# Fitting an antibody to ribosome-binding factor A

Charged side chains favor water, while aromatic rings tend to favor burial, and this site on ribosome-binding factor A from *Wolinella succinogenes* put the two side by side. An antibody had to cover tryptophan, phenylalanine and leucine while accommodating the lysines, arginine and acids around them. All structures and outcomes here were computed, so experiments might show something different.

Target sequence: MKEKSVKLQRTESLLKEVIPEALSTLSDTRLNSLGVVEVDCSKGKYHAEVYLDAPFATPEEKREILRQLRLAEGTIRDHCLSATGWFKCPRFHFNFDDSTDKANRLDAIFEQLKKERES

Starting antibody Fv: VH: QVQLQQSGPRLVRPSQTLSLTCAISGDSVSNTKVAWSWIRQSPSRGLEWLGRTIYNDRWRNYYAVSVKSRITVNPDTSRNQFTLQLNSVTPEDTALYYCARIQPIDYEEYYFDYWGQGTLVTVSS VL: QSALTQPASVSGSPGQSITISCTGTSSDVGGLEDVSWYQQHPDKAPKVLLYDVSKRPSGVSSRFSGSKSGNTASLTISGLQAEDQADYHCSSYVYKLGAVFGGGTKLTVL

Structure prediction before any mutation:
Amino acid sequence: MKEKSVKLQRTESLLKEVIPEALSTLSDTRLNSLGVVEVDCSKGKYHAEVYLDAPFATPEEKREILRQLRLAEGTIRDHCLSATGWFKCPRFHFNFDDSTDKANRLDAIFEQLKKERES
Amino acid sequence: QVQLQQSGPRLVRPSQTLSLTCAISGDSVSNTKVAWSWIRQSPSRGLEWLGRTIYNDRWRNYYAVSVKSRITVNPDTSRNQFTLQLNSVTPEDTALYYCARIQPIDYEEYYFDYWGQGTLVTVSS
Amino acid sequence: QSALTQPASVSGSPGQSITISCTGTSSDVGGLEDVSWYQQHPDKAPKVLLYDVSKRPSGVSSRFSGSKSGNTASLTISGLQAEDQADYHCSSYVYKLGAVFGGGTKLTVL
């Protein structure tokens, strides 16, 4: 479990709220209903790993969605800047979650919460 | 050294548009590393941020929700200044108005490092 | 009401230290990791004293220091001087609201 600053966690939480809002404004129906499961800024403030959820998409559809999101990144970032009033916005790297990886992250989160309660 | 000099009328009638100007010396309104804002102060509400503009690939504005429907902050690169336009004013808009430069530090972190001298604007019949 | 609460007034004697608090009143304030502080003398524009909780811009006396704990940020003025008599404002970014200022604290030096 990587330790994150409170500022970085705040950035992740705001992006988790505002990125779905930005996606919902897109005309592309493959993109405009995607869910955001998690945002990870552990590599620093200039990059955000965005984990998406599209439970009914096939693997080929997911690959196409990722290609289209890379093309739309500028529009998505513009919305985020406008909605937050931030002066900078990280570049986004979009991913789909593996259900095993998601479960492992949840287990790591629960272990961190247990440590915080015991301290 | 950066200095902000304000100008504009001090009396505005209700329903009209309040317009103020902030002239910049020692910096450029198009400086991509800073933003330009308006703040007002009244006894009932204290200091109240109104909005700001910044040049980041294009002019980007962000306005306080309380005035968002009525406010415009416009840069003027040829005169090196920026303006506040607040439409449909009421007596509740009576305040001491400041322009200020925003020094960004990070995403949402910033402070107001240079302020204009202030302009007291009264809205009354 | 402001999302940031400050005491209306504080007082101290020359040479003493005093602390002015700034408390977030809702979960939207976000822990005050970005708080900045401004000094305002009568009939003057505010002047920045601190940003990012505890950082001083060039030219600000080391008598001014800042800290935070939980939802409360603090400005401490050590070695009080008569010219420290002024209003003091805290400010923080609040999502969807932008910059929010506390109500201000009048410091009287007795």

Numbering runs sequentially along each chain, without an antibody numbering scheme. Antibody residues are labelled heavy or light, and all others belong to the target.

## Design 1

With heavy Glu108Tyr and light Glu33Asp, Tyr93His and Val94Asp swapped in, predicted binding stayed about level with the start. Heavy position 108 gave up its Arg10 salt bridge and reached Leu14, while light Asp33 paired with Arg10 instead. Light His93 lacked the tyrosine's hydrogen bond to the Thr84 backbone, and light position 94 still had no lasting contact. Gains and losses may have cancelled, and the starting design was retained.

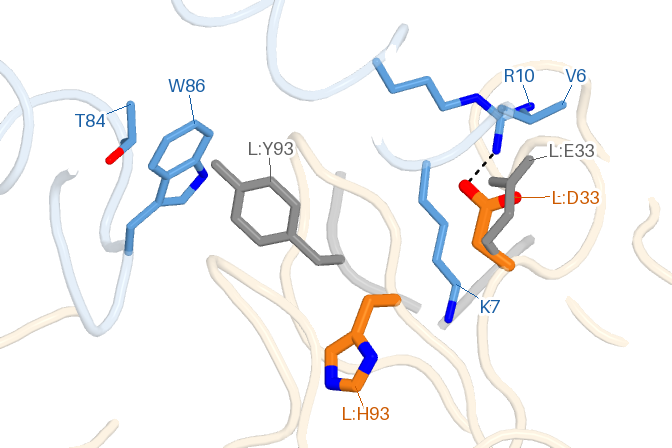
Light Glu33Asp and Tyr93His near target Lys7, Arg10 and Thr84, with old side chains gray, new ones orange and target residues blue. In every panel, a dashed line is a polar contact in that particular model; the discussion ignores those that don't recur across predictions.

## Design 2

Given light Tyr95Phe alone, the complex was predicted to be about as stable as before. Without its hydroxyl, the ring stayed against Leu14 but traded Glu17 and Thr84 for Arg10. The hydroxyl seemed dispensable, though the replacement was not kept.

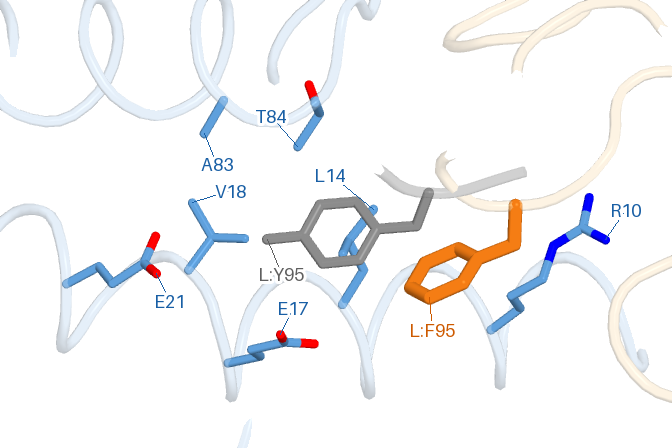
Light Tyr95Phe beside target Arg10, Leu14, Glu17 and Thr84.

## Design 3

Next came light Glu33Tyr, and the prediction was enhanced binding. The glutamate in this CDR-L1 position had rested against Val6 and Lys7 without forming a salt bridge. Tyrosine lay against Lys7 and Arg10, whose long hydrocarbon stems and positive tips plausibly suited an aromatic ring. Light Lys96 also gained a salt bridge to Glu21. This became the best design so far.

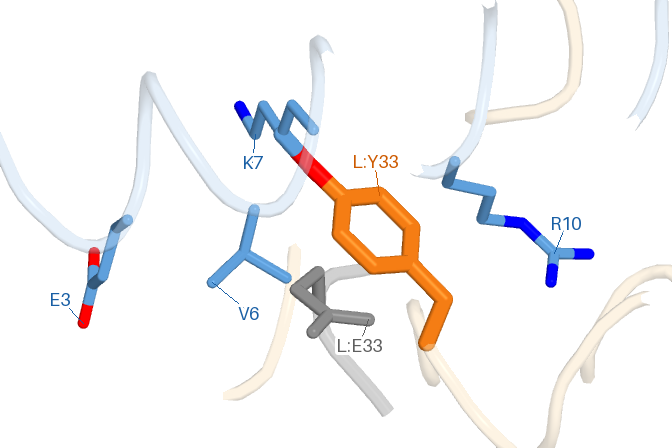
Light Glu33Tyr beside target Val6, Lys7 and Arg10.

## Design 4

Swapping in heavy Pro104Asp, Glu108Ile and Tyr110Met with light Gly31Ile left predicted binding much like that of design 3, which remained the base. Heavy positions 104 and 110 still touched Phe87, and light Ile31 found no steady partner. Heavy Ile108 exchanged the Arg10 salt bridge for packing against Thr11 and Trp86. Heavy Glu109 switched from Lys7 to Arg10, perhaps compensating.

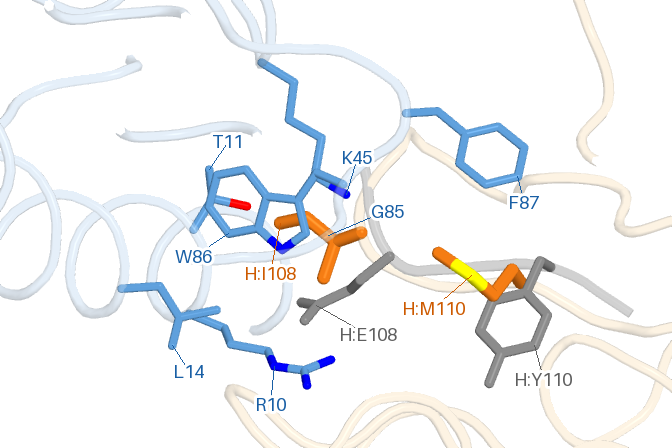
Heavy Glu108Ile and Tyr110Met near target Arg10, Thr11, Trp86 and Phe87.

## Design 5

When the antibody acquired heavy Arg58Lys, Ile105Val, Tyr107Ile and Glu108Pro, the modelled complex was about as stable as before. Heavy Lys58 preserved the salt bridge to Asp78, and heavy Val105 lost only a glancing contact with Lys88. Heavy Ile107 covered fewer residues than tyrosine, while heavy Pro108 lost a salt bridge but added Leu14 and Trp86. Other acids took over pairing with Arg10, which may have evened things out. None of these replacements was retained.

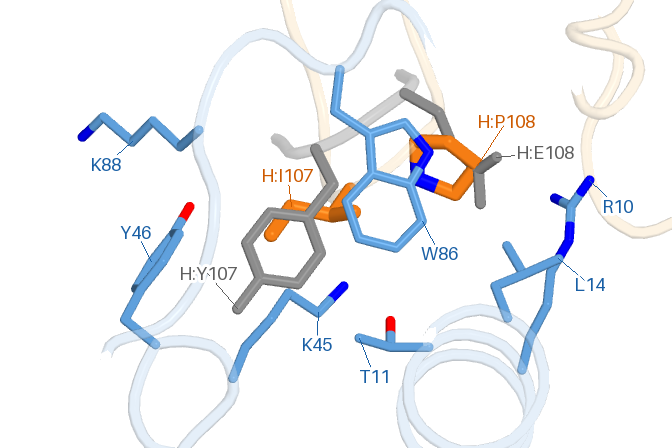
Heavy Tyr107Ile and Glu108Pro among target Arg10, Leu14, Lys45, Tyr46 and Trp86.

## Design 6

For heavy Pro104Trp and Tyr110Val with light Tyr93His and Tyr95Lys, the prediction was greatly reduced binding. Both new heavy side chains still met Phe87, with the tryptophan also reaching Lys88. Light His93 lost the hold on Thr84, while light Lys95 formed a salt bridge with Glu17. Redistributing so much bulk around Phe87 may have spoiled the fit, but no single replacement could be blamed, and all were discarded.

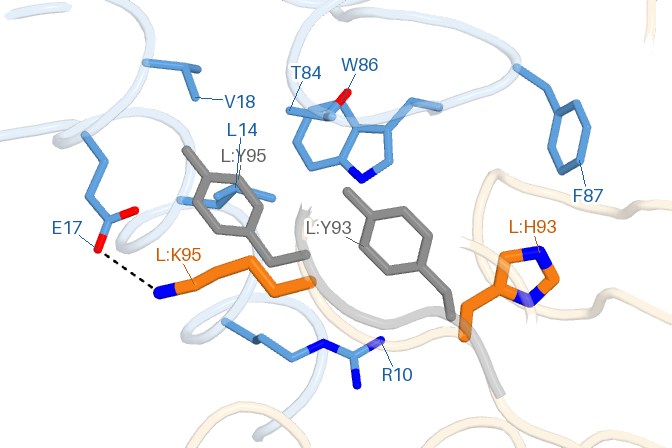
Light Tyr95Lys and Tyr93His near target Leu14, Glu17, Thr84 and Phe87.

## Design 7

With heavy Ile54Phe swapped in, the antibody ended up a weaker predicted binder. Either side chain touched Phe87, but heavy Asn56 lost its hydrogen bond to that residue's backbone, and heavy Asp106 lost its Lys45 salt bridge. The larger ring may have unsettled its surroundings in this background. Design 3 stood.

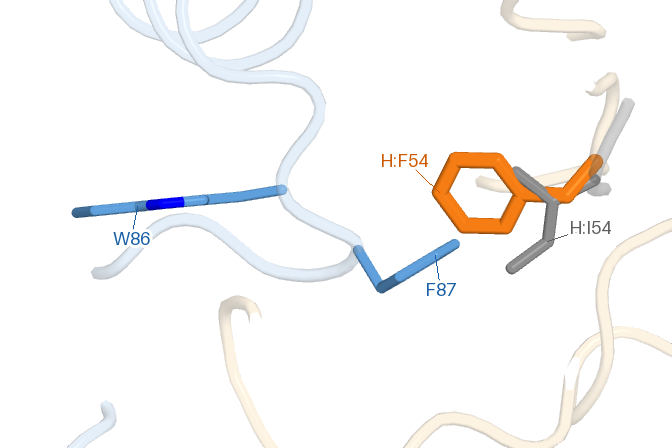
Heavy Ile54Phe beside target Trp86 and Phe87.

## Design 8

Given heavy Ala35Gly, Asn56Asp and Tyr107Leu plus light Tyr33Asp, the complex was predicted to be less stable. Heavy Gly35 no longer grazed Phe87, and heavy Asp56 lost the hydrogen bond to its backbone. Heavy Leu107 preserved much of the tyrosine's packing, but light Asp33 let go of Arg10. Removing the ring that helped in design 3 probably contributed, and the set was dropped.

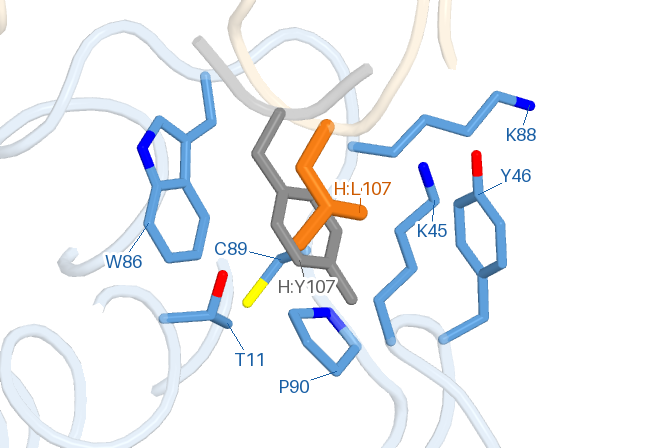
Heavy Tyr107Leu among target Lys45, Tyr46, Trp86, Lys88 and Pro90.

## Design 9

Heavy Lys33Asn came next, with a prediction of reduced binding. Neither side chain made lasting contact with the target, so direct interactions did not explain the result. The heavy Asn56 hydrogen bond and heavy Asp106 salt bridge disappeared, as in design 7, suggesting an indirect effect. The lysine stayed.

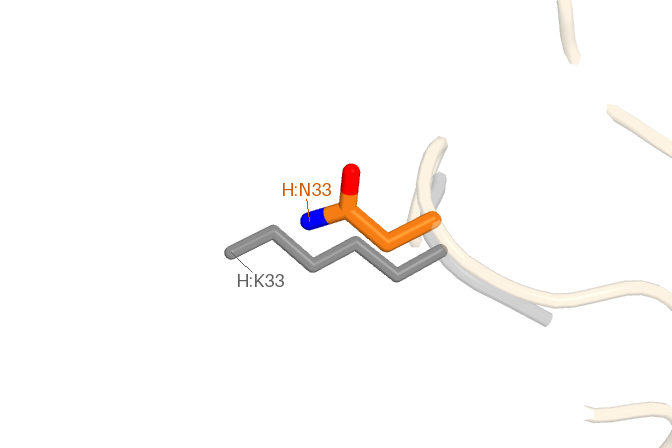
Heavy Lys33Asn, with no target residue close enough to draw.

## Design 10

Swapping in heavy Asn56Phe and Glu108Trp with light Val29Met and Tyr93Leu gave a weaker predicted binder. Both new rings found several packing partners, and light Met29 made a backbone hydrogen bond to Arg10. However, heavy position 56 lost its hydrogen bond to Phe87, heavy position 108 its Arg10 salt bridge, and light position 93 its hold on Thr84. Heavy Trp108 may also have crowded heavy Tyr107, whose Thr11 and Trp86 contacts it took over. Nothing was carried forward.

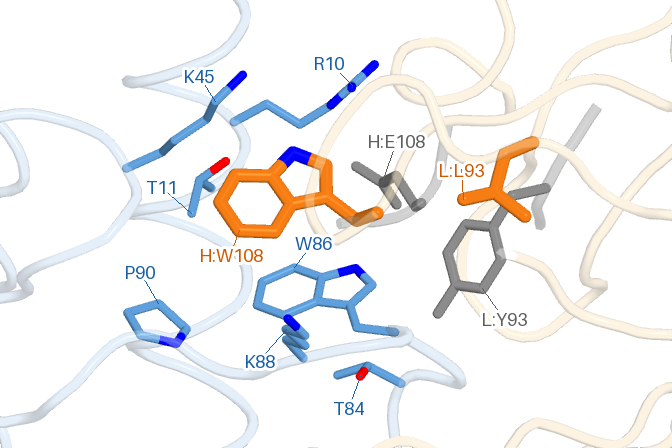
Heavy Glu108Trp and light Tyr93Leu near target Arg10, Thr11, Thr84 and Trp86.

## Design 11

Once the antibody acquired heavy Ile54Phe, Pro104Ile, Tyr107Ile and Glu109Tyr, the modelled complex was more stable. Heavy Phe54 and Ile104 maintained contact with Phe87. Heavy Ile107 packed against Lys45, Tyr46, Trp86, Lys88 and Pro90, keeping the backbone hydrogen bond with Phe87 and adding one with Lys88. Heavy Tyr109 lay against Lys7 where glutamate had formed a salt bridge.

Heavy Ile54Phe had been unfavorable alone, so its companions may have accommodated or outweighed it. All four entered the best design so far, with the credit belonging to the group.

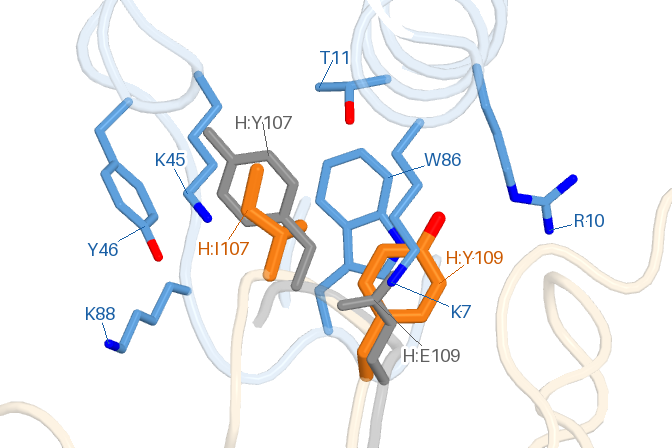
Heavy Tyr107Ile and Glu109Tyr near target Lys7, Lys45, Tyr46, Trp86 and Lys88.

## Design 12

For heavy Ile107Phe, the prediction was essentially unchanged binding. The ring kept isoleucine's packing partners and added Thr11, but the backbone hydrogen bond with Lys88 was lost. This patch seemed to accept either hydrophobic shape, and isoleucine stayed.

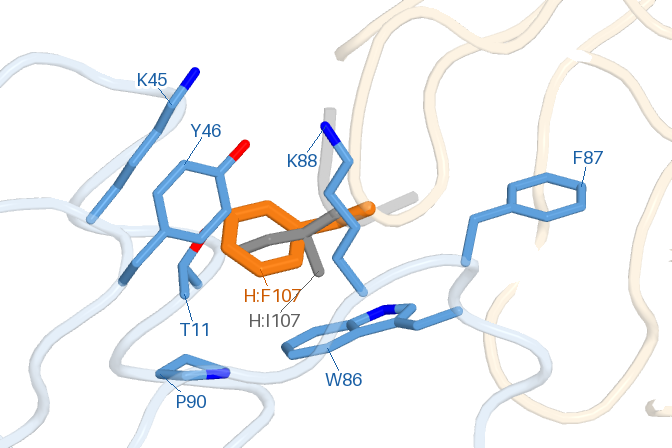
Heavy Ile107Phe among target Thr11, Tyr46, Trp86, Lys88 and Pro90.

## Design 13

With heavy Glu108Tyr swapped in, the antibody became a stronger predicted binder. Glutamate had paired with Arg10 and touched Trp86. Tyrosine packed against Arg10, Leu14 and Trp86 and hydrogen-bonded to Thr11, apparently making use of both ring and hydroxyl. Light Asp28 meanwhile supplied a salt bridge to Arg10.

This became the best design so far. In design 1, the different background or accompanying replacements may have masked the benefit.

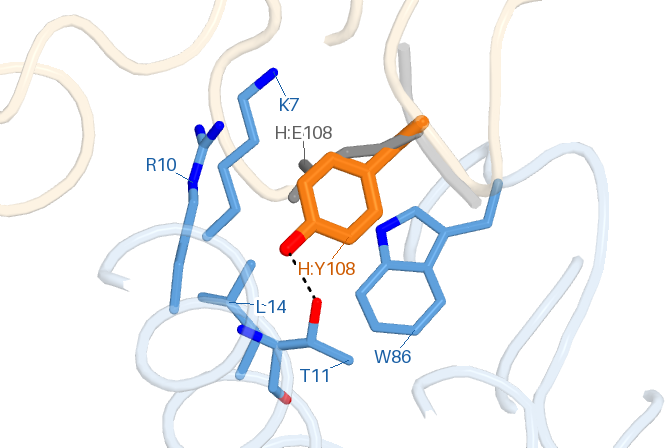
Heavy Glu108Tyr beside target Arg10, Thr11, Leu14 and Trp86.

## Design 14

Given heavy Ala35Gly, Ile102Val and Ile104Pro plus light Tyr33Asp, the complex was predicted to lose stability. Heavy Val102 and Pro104 still reached Phe87, but heavy Gly35 did not. Light Asp33 held Lys7 while giving up Val6 and Arg10, and heavy Tyr108 lost its hydrogen bonds to Thr11. Thinner packing in both regions was a plausible cause, and design 13 stood.

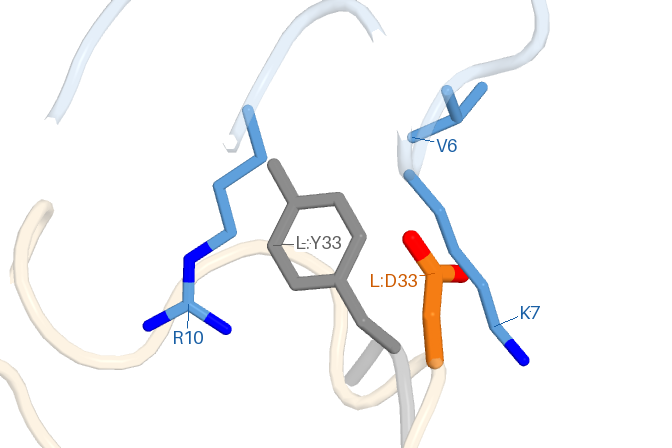
Light Tyr33Asp beside target Val6, Lys7 and Arg10.

## Design 15

Light Tyr93Glu drew a prediction of little effect on binding. Glutamate kept the backbone hydrogen bond to Arg10 but lost the tyrosine's contacts with Thr84 and Trp86. Those were apparently dispensable, or offset by new packing such as heavy Phe54 against Trp86. The replacement was not adopted.

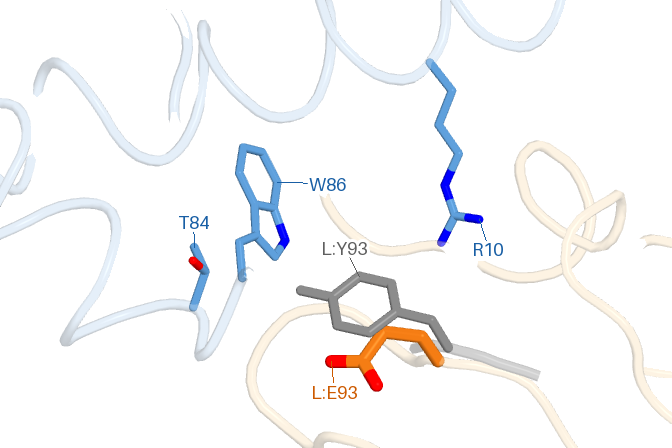
Light Tyr93Glu near target Arg10, Thr84 and Trp86.

## The resulting antibody

Design 13 was the best overall, with a confidently modelled interface and far better predicted binding than the start. It carried light Glu33Tyr and heavy Ile54Phe, Pro104Ile, Tyr107Ile, Glu108Tyr and Glu109Tyr.

Final sequence: VH: QVQLQQSGPRLVRPSQTLSLTCAISGDSVSNTKVAWSWIRQSPSRGLEWLGRTFYNDRWRNYYAVSVKSRITVNPDTSRNQFTLQLNSVTPEDTALYYCARIQIIDIYYYYFDYWGQGTLVTVSS VL: QSALTQPASVSGSPGQSITISCTGTSSDVGGLYDVSWYQQHPDKAPKVLLYDVSKRPSGVSSRFSGSKSGNTASLTISGLQAEDQADYHCSSYVYKLGAVFGGGTKLTVL

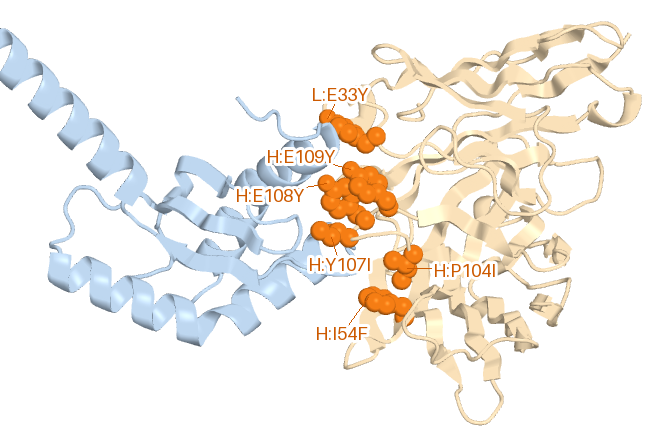
The whole final complex, with the target pale blue, the antibody pale orange and side chains that differ from the start as orange spheres.

## What this target wanted

The predictions favored tyrosines along the helix bearing Lys7, Arg10 and Leu14. The clearest cases were light 33 and heavy 108, where replacing glutamate helped as a single change. Heavy Tyr109 fitted the pattern but was tested only in a group.

The favored interface enclosed Phe87 with heavy Ala35, Arg52, Phe54, Ile102, Ile104 and Tyr110. Heavy 107 suited a hydrophobe such as isoleucine or phenylalanine, covering Trp86 and Pro90 while its backbone paired with Phe87. Salt bridges completed the fit: heavy Arg58 and Arg60 with Asp78, heavy Asp106 with Lys45, and light Asp28, Asp52 and Lys96 with target Arg10, Lys7 and Glu21, respectively.

The predictions disfavored heavy Lys33Asn and, without its companions, heavy Ile54Phe. They also went against combinations that replaced heavy Asn56, paired heavy Gly35 with light Asp33, or put heavy Trp104 and Val110 around Phe87.